Editing a nanobody against an anti-sigma factor antagonist

The target is an anti-sigma factor antagonist from Paenibacillaceae.

Target sequence, possibly a single domain: MNQEKKFNIYKEVMAEEIVIYLSGELDLSVAPEMRSDLEPFINQTKRALTLNLKDLKYIDSTGIGILVSILKTRDALKAPFGVEEIPPKIKRLFDITGISQYICPLEGSSERKEEII

Starting nanobody, numbered sequentially along the chain: QVQLQESGGGLVQPGGSLRLSCAASGFSISEAALSWVRQAPGEGREWVSFIFIEFDLTYYADSVKGRFTIARDNVKNTLYLLMDSLKSDDTAVYYCAKVSADVRDDDLFYWGQGTQVTVSS

Predicted complex (target, then binder):
């Protein structure tokens, strides 16, 4: 299969929530792209912000630093922030760096309701 | 080639101070995100502090905020944890860690042997 990008960001903007899907390899080479693309979503306070890491393949200390930066920004703004679908090996990294206690799904936001019409 | 060596632990009275060192080799601390983690006897590992020097980011666990400070010496490639107002609950082995994850690879963590801190009256 042809691989066009090492790292990809997909954004889902809803009425009360923004979900950002990160896929591929999050390291120094993509840090400027990630910061630039995500800055307006990180700094807004009207919607909760969720990062979905289901398809993240690699994260190094640079990637961890970016996640902590987002945590600090959202905390300073008193704005809801969560992370979901963390791959097990990456979860272990979060545990040892101390950010896993701050990285969980937002309360009441993760269930998708199936509307019956 | 990444290596981390912790030192500076010891026995101290409650209310006392210690400075821990983490000497790094095989990478530059100015380009890495690093963490201090501790493990008390019979407990799991507890994150203490995080630093990403390149972005001037520091973050502390609530249990140590206001008492512990991360510092660095880029020339010596060494990270420090300045511990003040120590309590018995701070007794633990302290580790410095550089971490990465690759879901396609089994090697996730680089950290040292740790240094023992004991706060006892």
């Amino acid at each position: 299969m042809n691989q066009e990008k090492k790292f990809n960001i997909y954004k889902e903007v809803m009425a009360e929530e923004i979900v950002i899907y990160l896929s591929g390899e999050l390291d120094l080479s993509v840090a400027p792209e990630m910061r630039s693309d995500l800055e307006p979503f990180i700094n807004q306070t009207k919607r909760a912000l969720t990062l979905n890491l289901k398809d993240l393949k690699y994260i190094d200390s640079t990637g961890i630093g970016i996640l902590v930066s987002i945590l600090k920004t959202r905390d300073a703004l008193k704005a809801p922030f969560g992370v979901e679908e963390i791959p097990p090996k990456i979860k272990r990294l979060f545990d040892i760096t101390g950010i896993s206690q701050y990285i969980c799904p937002l309360e009441g936001s993760s269930e998708r309701k199936e509307e019956i019409i | 080639q990444v290596q981390l060596q912790e030192s500076g632990g010891g026995l101290v009275q409650p209310g006392g101070s210690l400075r821990l060192s983490c000497a790094a080799s095989g990478f530059s601390i100015s380009e890495a995100a690093l963490s201090w983690v501790r493990q008390a006897p019979g407990e799991g590992r507890e994150w203490v502090s995080f630093i990403f020097i390149e972005f001037d980011l520091t973050y502390y666990a609530d249990s140590v905020k206001g008492r512990f400070t991360i510092a660095r010496d880029n020339v010596k490639n060494t990270l420090y944890l300045l511990m003040d107002s120590l309590k018995s609950d701070d007794t633990a082995v302290y580790y410095c860690a550089k971490v990465s994850a690759d879901v396609r690879d089994d090697d996730l963590f680089y950290w040292g042997q740790g240094t023992q801190v004991t706060v006892s009256s």

All structures and changes in binding described here are computed predictions, not measurements.

Problem 1. With the starting nanobody as the parent, what does L57→T in CDR2 do?

Solution. The edit is predicted to be tolerated, with binding about the same. Threonine is smaller and more polar than leucine, but neither design has a reliable placement on the target, so contacts cannot be compared. The parent stays.

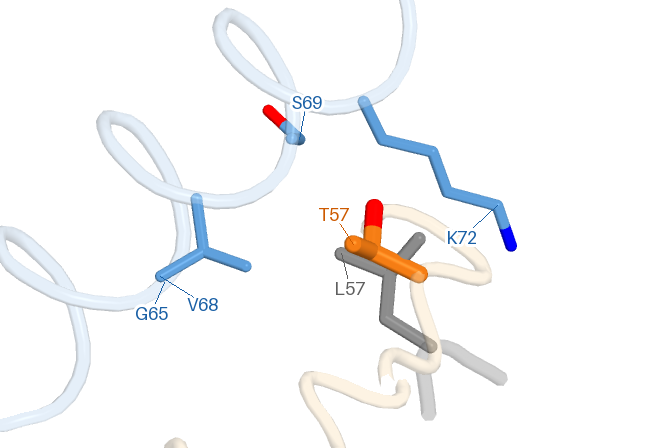
L57→T near target G65, V68, S69 and K72, with the old side chain gray, the new one orange and target residues blue. Throughout, dashed lines are the polar contacts of just the one model drawn; the description keeps to bonds found in a majority of the models.

Problem 2. How does F50→R in CDR2 fare?

Solution. It is predicted to diminish binding, and F50 is kept. A flexible, charged side chain replaces an aromatic ring, but with both placements uncertain, no contact explains the loss.

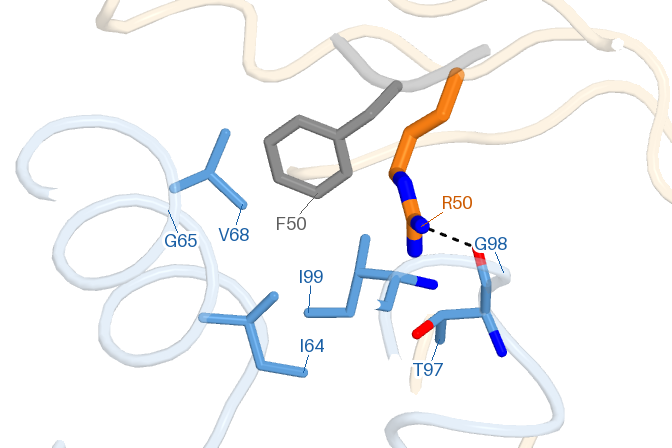
F50→R with target I64, V68, T97 and I99.

Problem 3. What follows from F55→E, also in CDR2?

Solution. The predicted effect is neutral. Exchanging the ring for an acid leaves the nanobody without a defined binding mode, and the edit is not adopted.

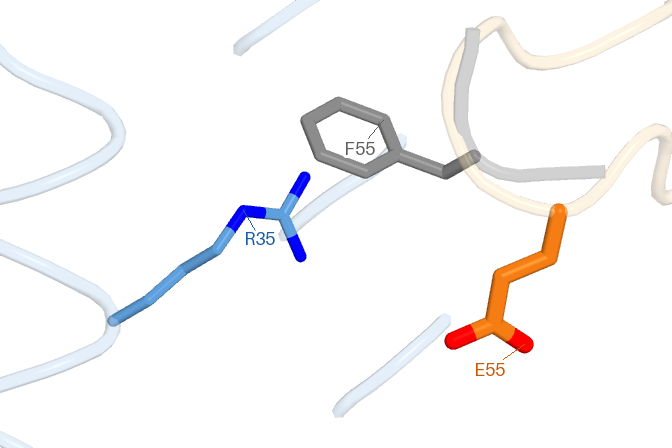
F55→E with target R35.

Problem 4. What is the effect of F52→W + D105→E, in CDR2 and CDR3 respectively?

Solution. The pair is predicted to be harmless but brings no gain. Both side chains grow while keeping their chemical character, and the docking remains unresolved. The parent is unchanged.

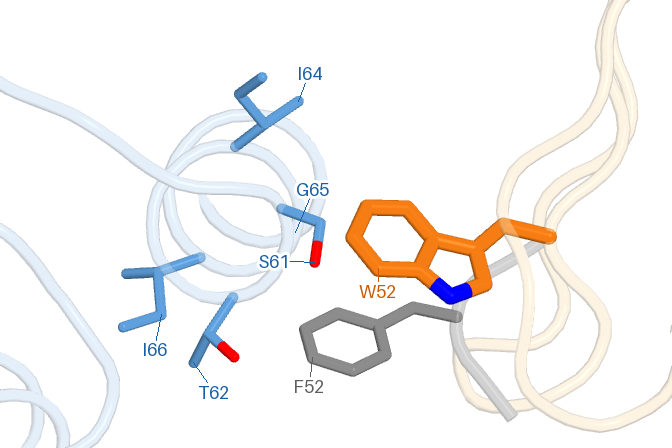
F52→W with target S61, T62, I64, G65 and I66.

Problem 5. How does Y59→R + A101→V compare with the parent?

Solution. Predicted binding is about level. CDR2 gains a positive charge and CDR3 a branched hydrophobic group, yet no dependable interface emerges. Neither edit is kept.

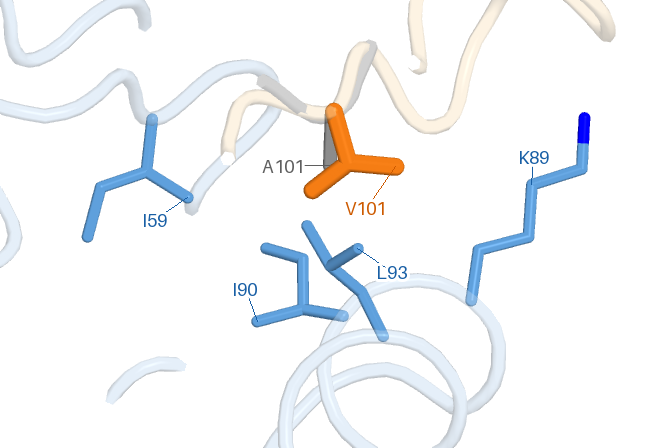
A101→V with target I59, K89, I90 and L93.

Problem 6. Does T58→A in CDR2 change anything?

Solution. It is predicted to make little difference. Trimming away threonine's hydroxyl and methyl groups leaves the placement in doubt, and the parent stands.

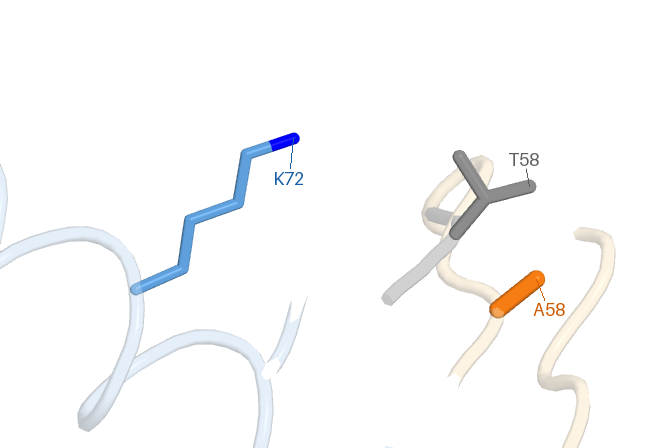
T58→A with target K72.

Problem 7. What happens with A32→Q + F55→E, in CDR1 and CDR2?

Solution. This variant is predicted to be tolerated, without benefit, as F55→E is alone. Both positions become more polar, but there are no trustworthy contacts to interpret. The starting nanobody remains the parent.

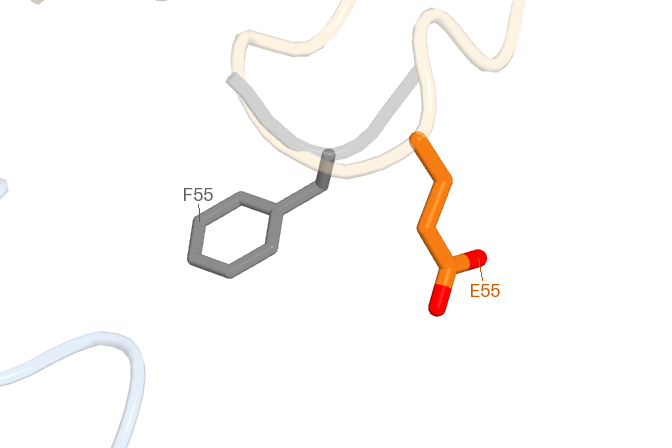
F55→E, with the parent overlaid on the variant's pose and no target residue near enough to draw.

Problem 8. What does V103→T in CDR3 do?

Solution. It is predicted to boost binding greatly, and the variant becomes the parent. Where the valine design has no settled placement, this one docks in a defined way. Binder T103 rests against target Y58, hydrogen-bonds to the backbone of target I59, and uses its own backbone to bond with target K89. Threonine has nearly the shape of valine, with a hydroxyl in place of one methyl. The likely advantage is that it can satisfy a polar backbone group on the target without needing more room.

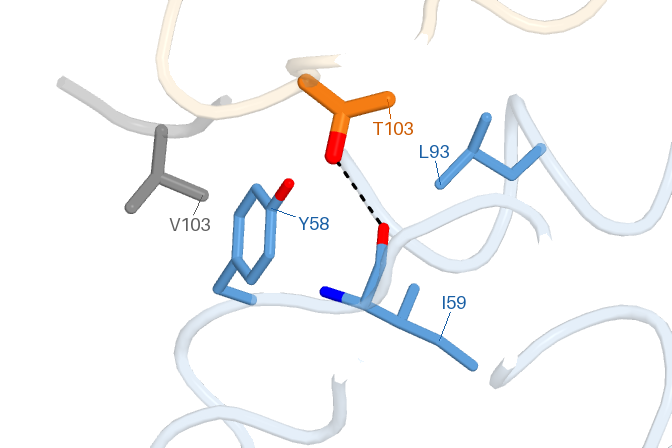
V103→T with target Y58, I59 and L93, the valine design overlaid on the variant's pose.

Problem 9. On the parent carrying T103, how does F52→Q in CDR2 fare?

Solution. The predicted effect is strongly negative. Binder F52 lies against the target helix at S61 and G65, whereas glutamine only grazes these residues and T62. Elsewhere some contacts form and others go, including the hydrogen bond from binder S35 to the backbone of target I96. Glycine leaves a shallow patch on a helix, which a flat ring probably covers better than a flexible amide. F52 stays.

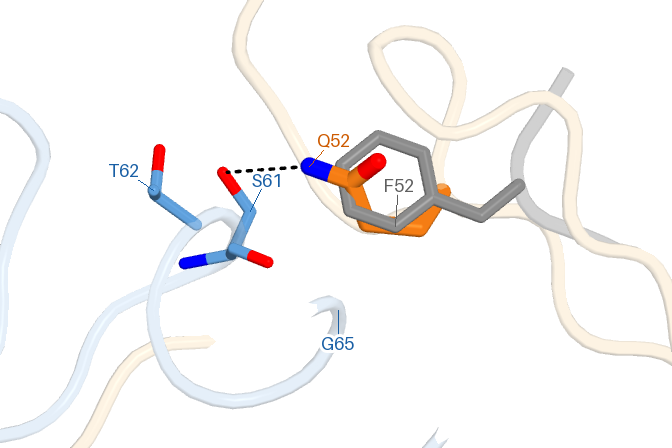
F52→Q with target S61, T62 and G65.

Problem 10. What is the result of L108→F in CDR3?

Solution. The edit is predicted to be very damaging and is dropped. Binder L108 nestles against target K89, R92 and L93, but with phenylalanine the nanobody no longer docks reliably. Both residues are hydrophobic, so shape is the likely issue: a rigid ring may not fit where leucine does.

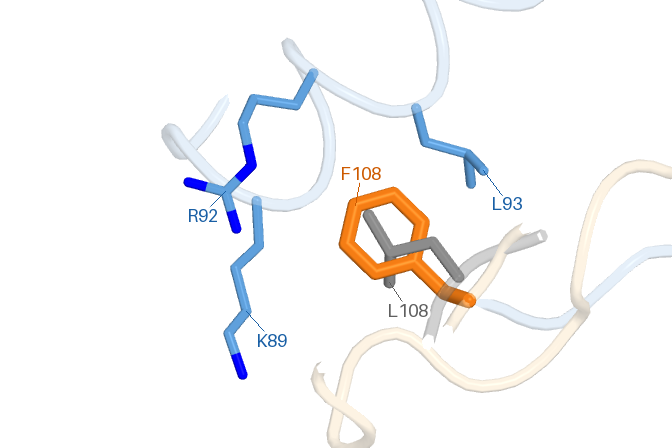
L108→F with target K89, R92 and L93.

Problem 11. What about F109→T, one position along?

Solution. It is predicted to diminish binding sharply. Binder F109 covers target R92, L93 and I96, while threonine just reaches L93. Binder L108 also loses its contact with target K89, and gains elsewhere do not compensate. This largely nonpolar patch of helix seems to need more hydrophobic surface than threonine offers, so the parent keeps F109.

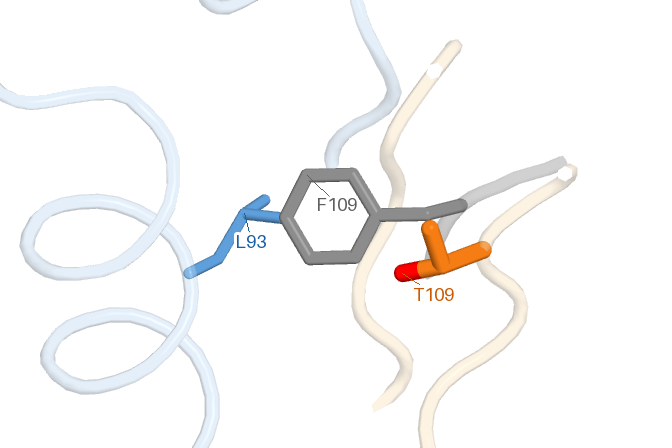
F109→T with target L93, the parent overlaid on the variant's pose.

Problem 12. How does F55→Q + A101→L, in CDR2 and CDR3, turn out?

Solution. The pair is predicted to be advantageous, and both edits join T103 in the parent. Binder A101 makes a hydrogen bond through its backbone to target Y58; L101 instead pairs backbone to backbone with target S61 and presses against S61 and L93. Binder F55 lies across target T62, G65 and I66, whereas Q55 only skims that helix.

The nanobody also shifts. Its W47 and V99 gain contacts with target I96, while its F52 and L57 lose theirs with target G65. Leucine's added hydrophobic reach may outweigh the lost ring, but neither edit is tested alone, so the credit cannot be divided.

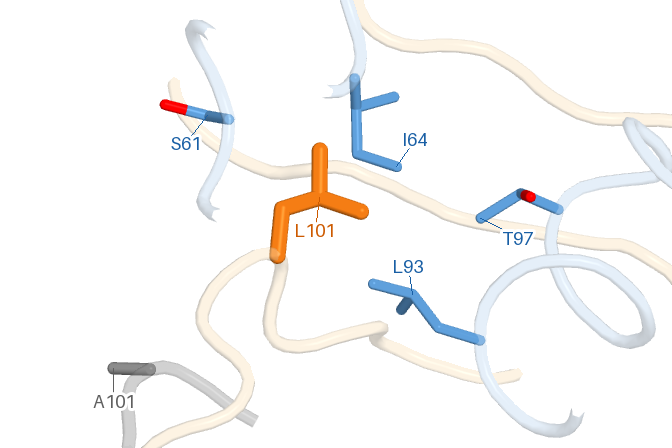
A101→L with target S61, I64, L93 and T97, the alanine design overlaid on the variant's pose.

Problem 13. What does A97→W + V99→W in CDR3 do to this parent?

Solution. It is predicted to be severely harmful. In the parent, binder A97 brushes target I96 and binder V99 sits against it; with two tryptophans, the placement becomes uncertain. Crowding is a plausible cause, though either edit could be responsible. Both are discarded.

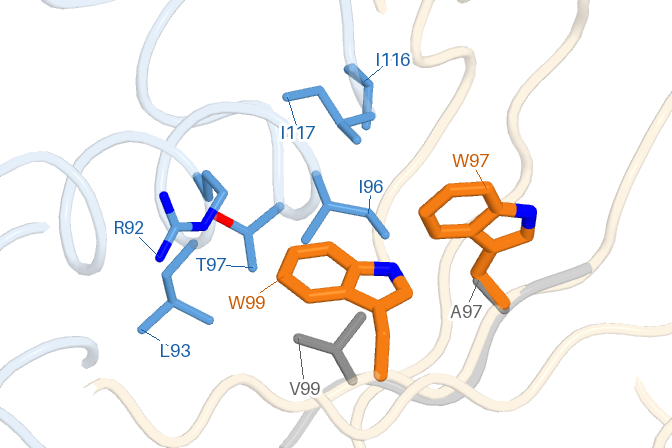
A97→W + V99→W, overlaid on the parent's pose, with target R92, L93, I96, T97 and I117.

Problem 14. What comes of F52→L + Y59→R, both in CDR2?

Solution. A large negative effect is predicted, and the parent stays. Binder L52 retains only a trace of the phenylalanine's contact with target S61. Binder Y59 meets target T97, G98 and Y102 and hydrogen-bonds to the T97 backbone, but arginine keeps only the Y102 contact. The backbones of binder Y60 and D62 also lose their hydrogen bonds to target Q101. Removing two rings probably loosens the fit, although each edit's share is unknown.

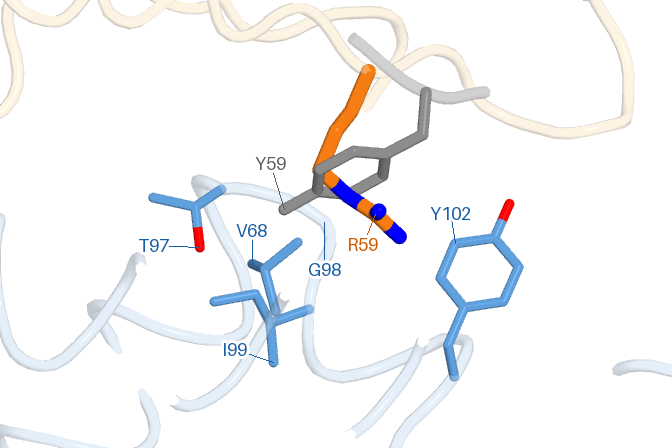
Y59→R with target V68, T97, G98, I99 and Y102.

Problem 15. How does F52→W fare on its own?

Solution. It is predicted to be helpful, and W52 enters the parent. Binder F52 contacts only target S61, while the broader indole spans S61, I64 and G65, supporting the idea that this surface suits a large, flat ring. Binder T103 gains packing against target K89. The improvement comes even though binder D102 approaches the like-charged target D60, and binder Y59 loses its contacts with target T97 and G98.

The same edit, paired with D105→E, is neutral in the starting nanobody. Its benefit may depend on an established binding mode, though the partner edit clouds that comparison.

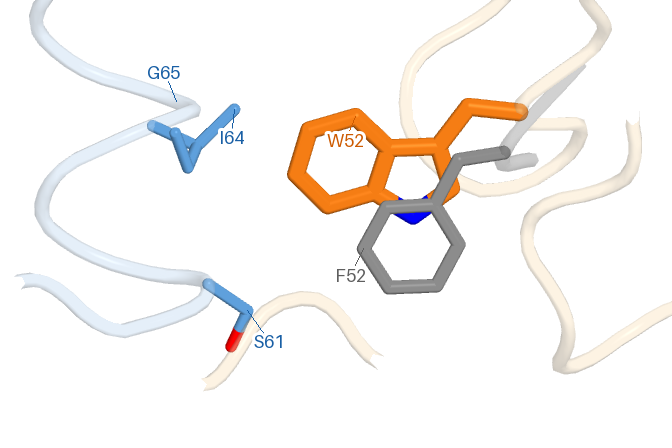
F52→W with target S61, I64 and G65.

Problem 16. What is the effect of S35→Y in CDR1?

Solution. The edit is predicted to be highly damaging. Like serine, tyrosine hydrogen-bonds to the backbone of target I96, and it adds packing against target I96, K113 and I117. However, the nanobody moves, and its framework W47 leaves target I96 and T97 for K113, E114 and I117. The extra bulk appears to displace a more valuable set of contacts. S35 is retained.

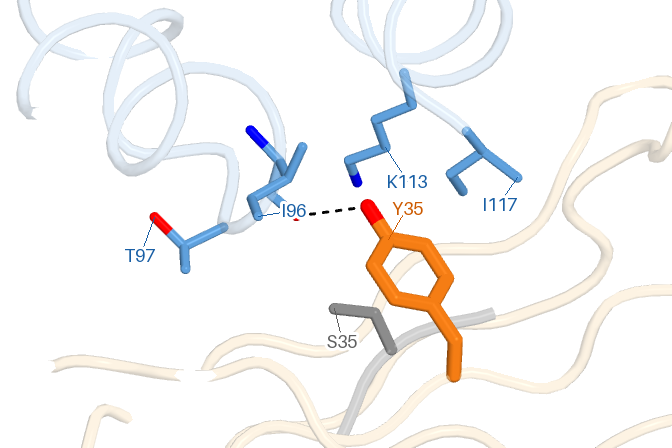
S35→Y with target I96, T97, K113 and I117.

Problem 17. What happens with D102→W + D105→E in CDR3?

Solution. Together they are predicted to diminish binding, and neither is adopted. Binder W102 still touches target D60 and removes the close pairing of negative charges, while binder E105 preserves the backbone hydrogen bond to target K89. Binder R104, however, trades its salt bridge with target D60 for one with target E25. That rearrangement may cost more than relieving the repulsion gains, but it cannot be assigned to either edit.

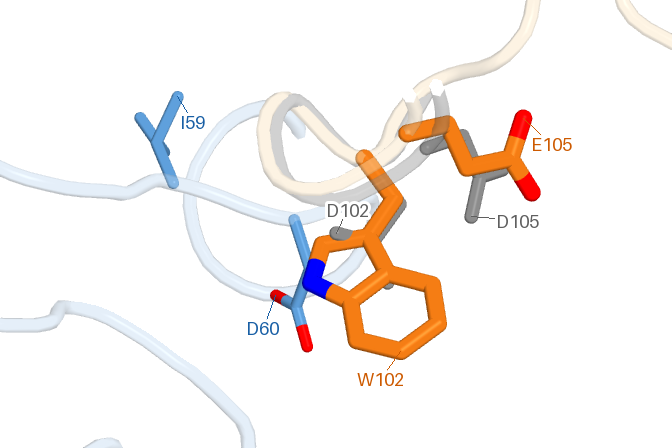
D102→W + D105→E with target I59 and D60.

Problem 18. How does S35→W in CDR1 compare with the parent?

Solution. The predicted effect is strongly negative, so serine stays. Tryptophan keeps the hydrogen bond to the backbone of target I96 and adds packing there. Again the nanobody shifts: its Q55 reaches target V68 and K72, but its W47 loses its hold on target I96 and T97. With tyrosine and tryptophan both dislodging W47, binder position 35 probably has little room to spare.

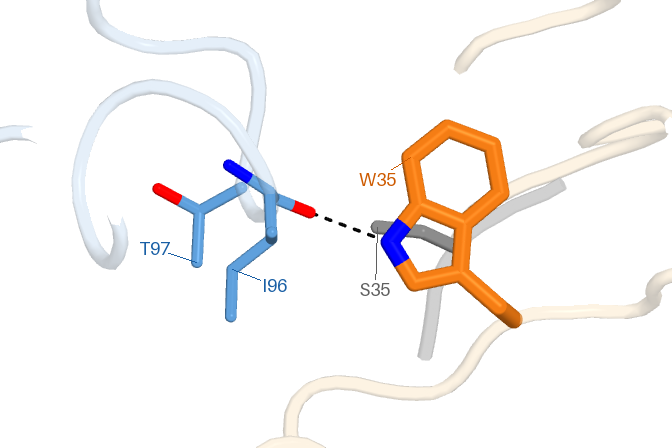
S35→W with target I96 and T97.

The best design overall is the variant from Problem 15, carrying F52→W + F55→Q + A101→L + V103→T. It is predicted to bind far better than the starting nanobody, with a confidently modelled interface.

Final sequence: QVQLQESGGGLVQPGGSLRLSCAASGFSISEAALSWVRQAPGEGREWVSFIWIEQDLTYYADSVKGRFTIARDNVKNTLYLLMDSLKSDDTAVYYCAKVSLDTRDDDLFYWGQGTQVTVSS

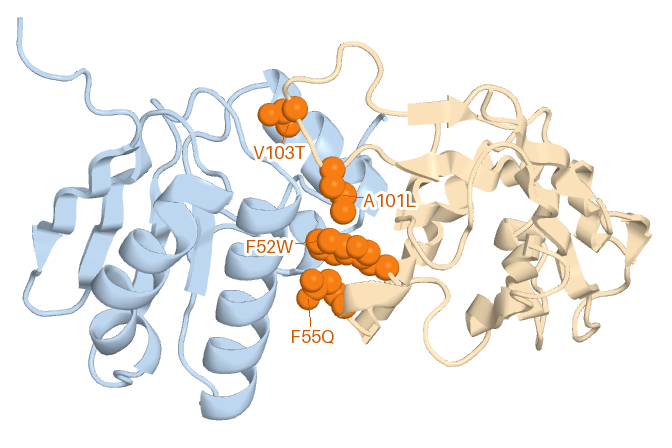
The whole final complex, with the target pale blue, the binder pale orange and side chains that differ from the start as orange spheres.

The predictions favor a binder whose CDR3 combines backbone hydrogen bonds with well-fitted hydrophobic groups. At binder position 103, a small, hydroxyl-bearing threonine engages the backbone of target I59. Nearby, binder R104 forms a salt bridge with target D60, and binder L101, favored together with Q55, pairs with the backbone of target S61. Along the target helix from K89 to I96, the preferred binder residues are leucine at 108 and the aromatic phenylalanine at 109.

In CDR2, the predictions favor a broad ring at 52, with tryptophan covering target S61, I64 and G65. The binder's framework takes part too: W47 lies over target I96, T97, G98 and Q101, and the backbones of binder Y60 and D62 bond to target Q101. A small serine at binder position 35 reaches the backbone of target I96 while leaving W47 in place.

The binder edits to avoid, on these predictions, are bulky rings at 35, paired tryptophans at 97 and 99, phenylalanine at 108, arginine at 50, and smaller polar replacements for the rings at 52 and 109. The pairs F52→L + Y59→R and D102→W + D105→E are also disfavored. Added bulk appears useful where it covers available target surface, and costly where it pushes the binder's W47 away from target I96 and T97.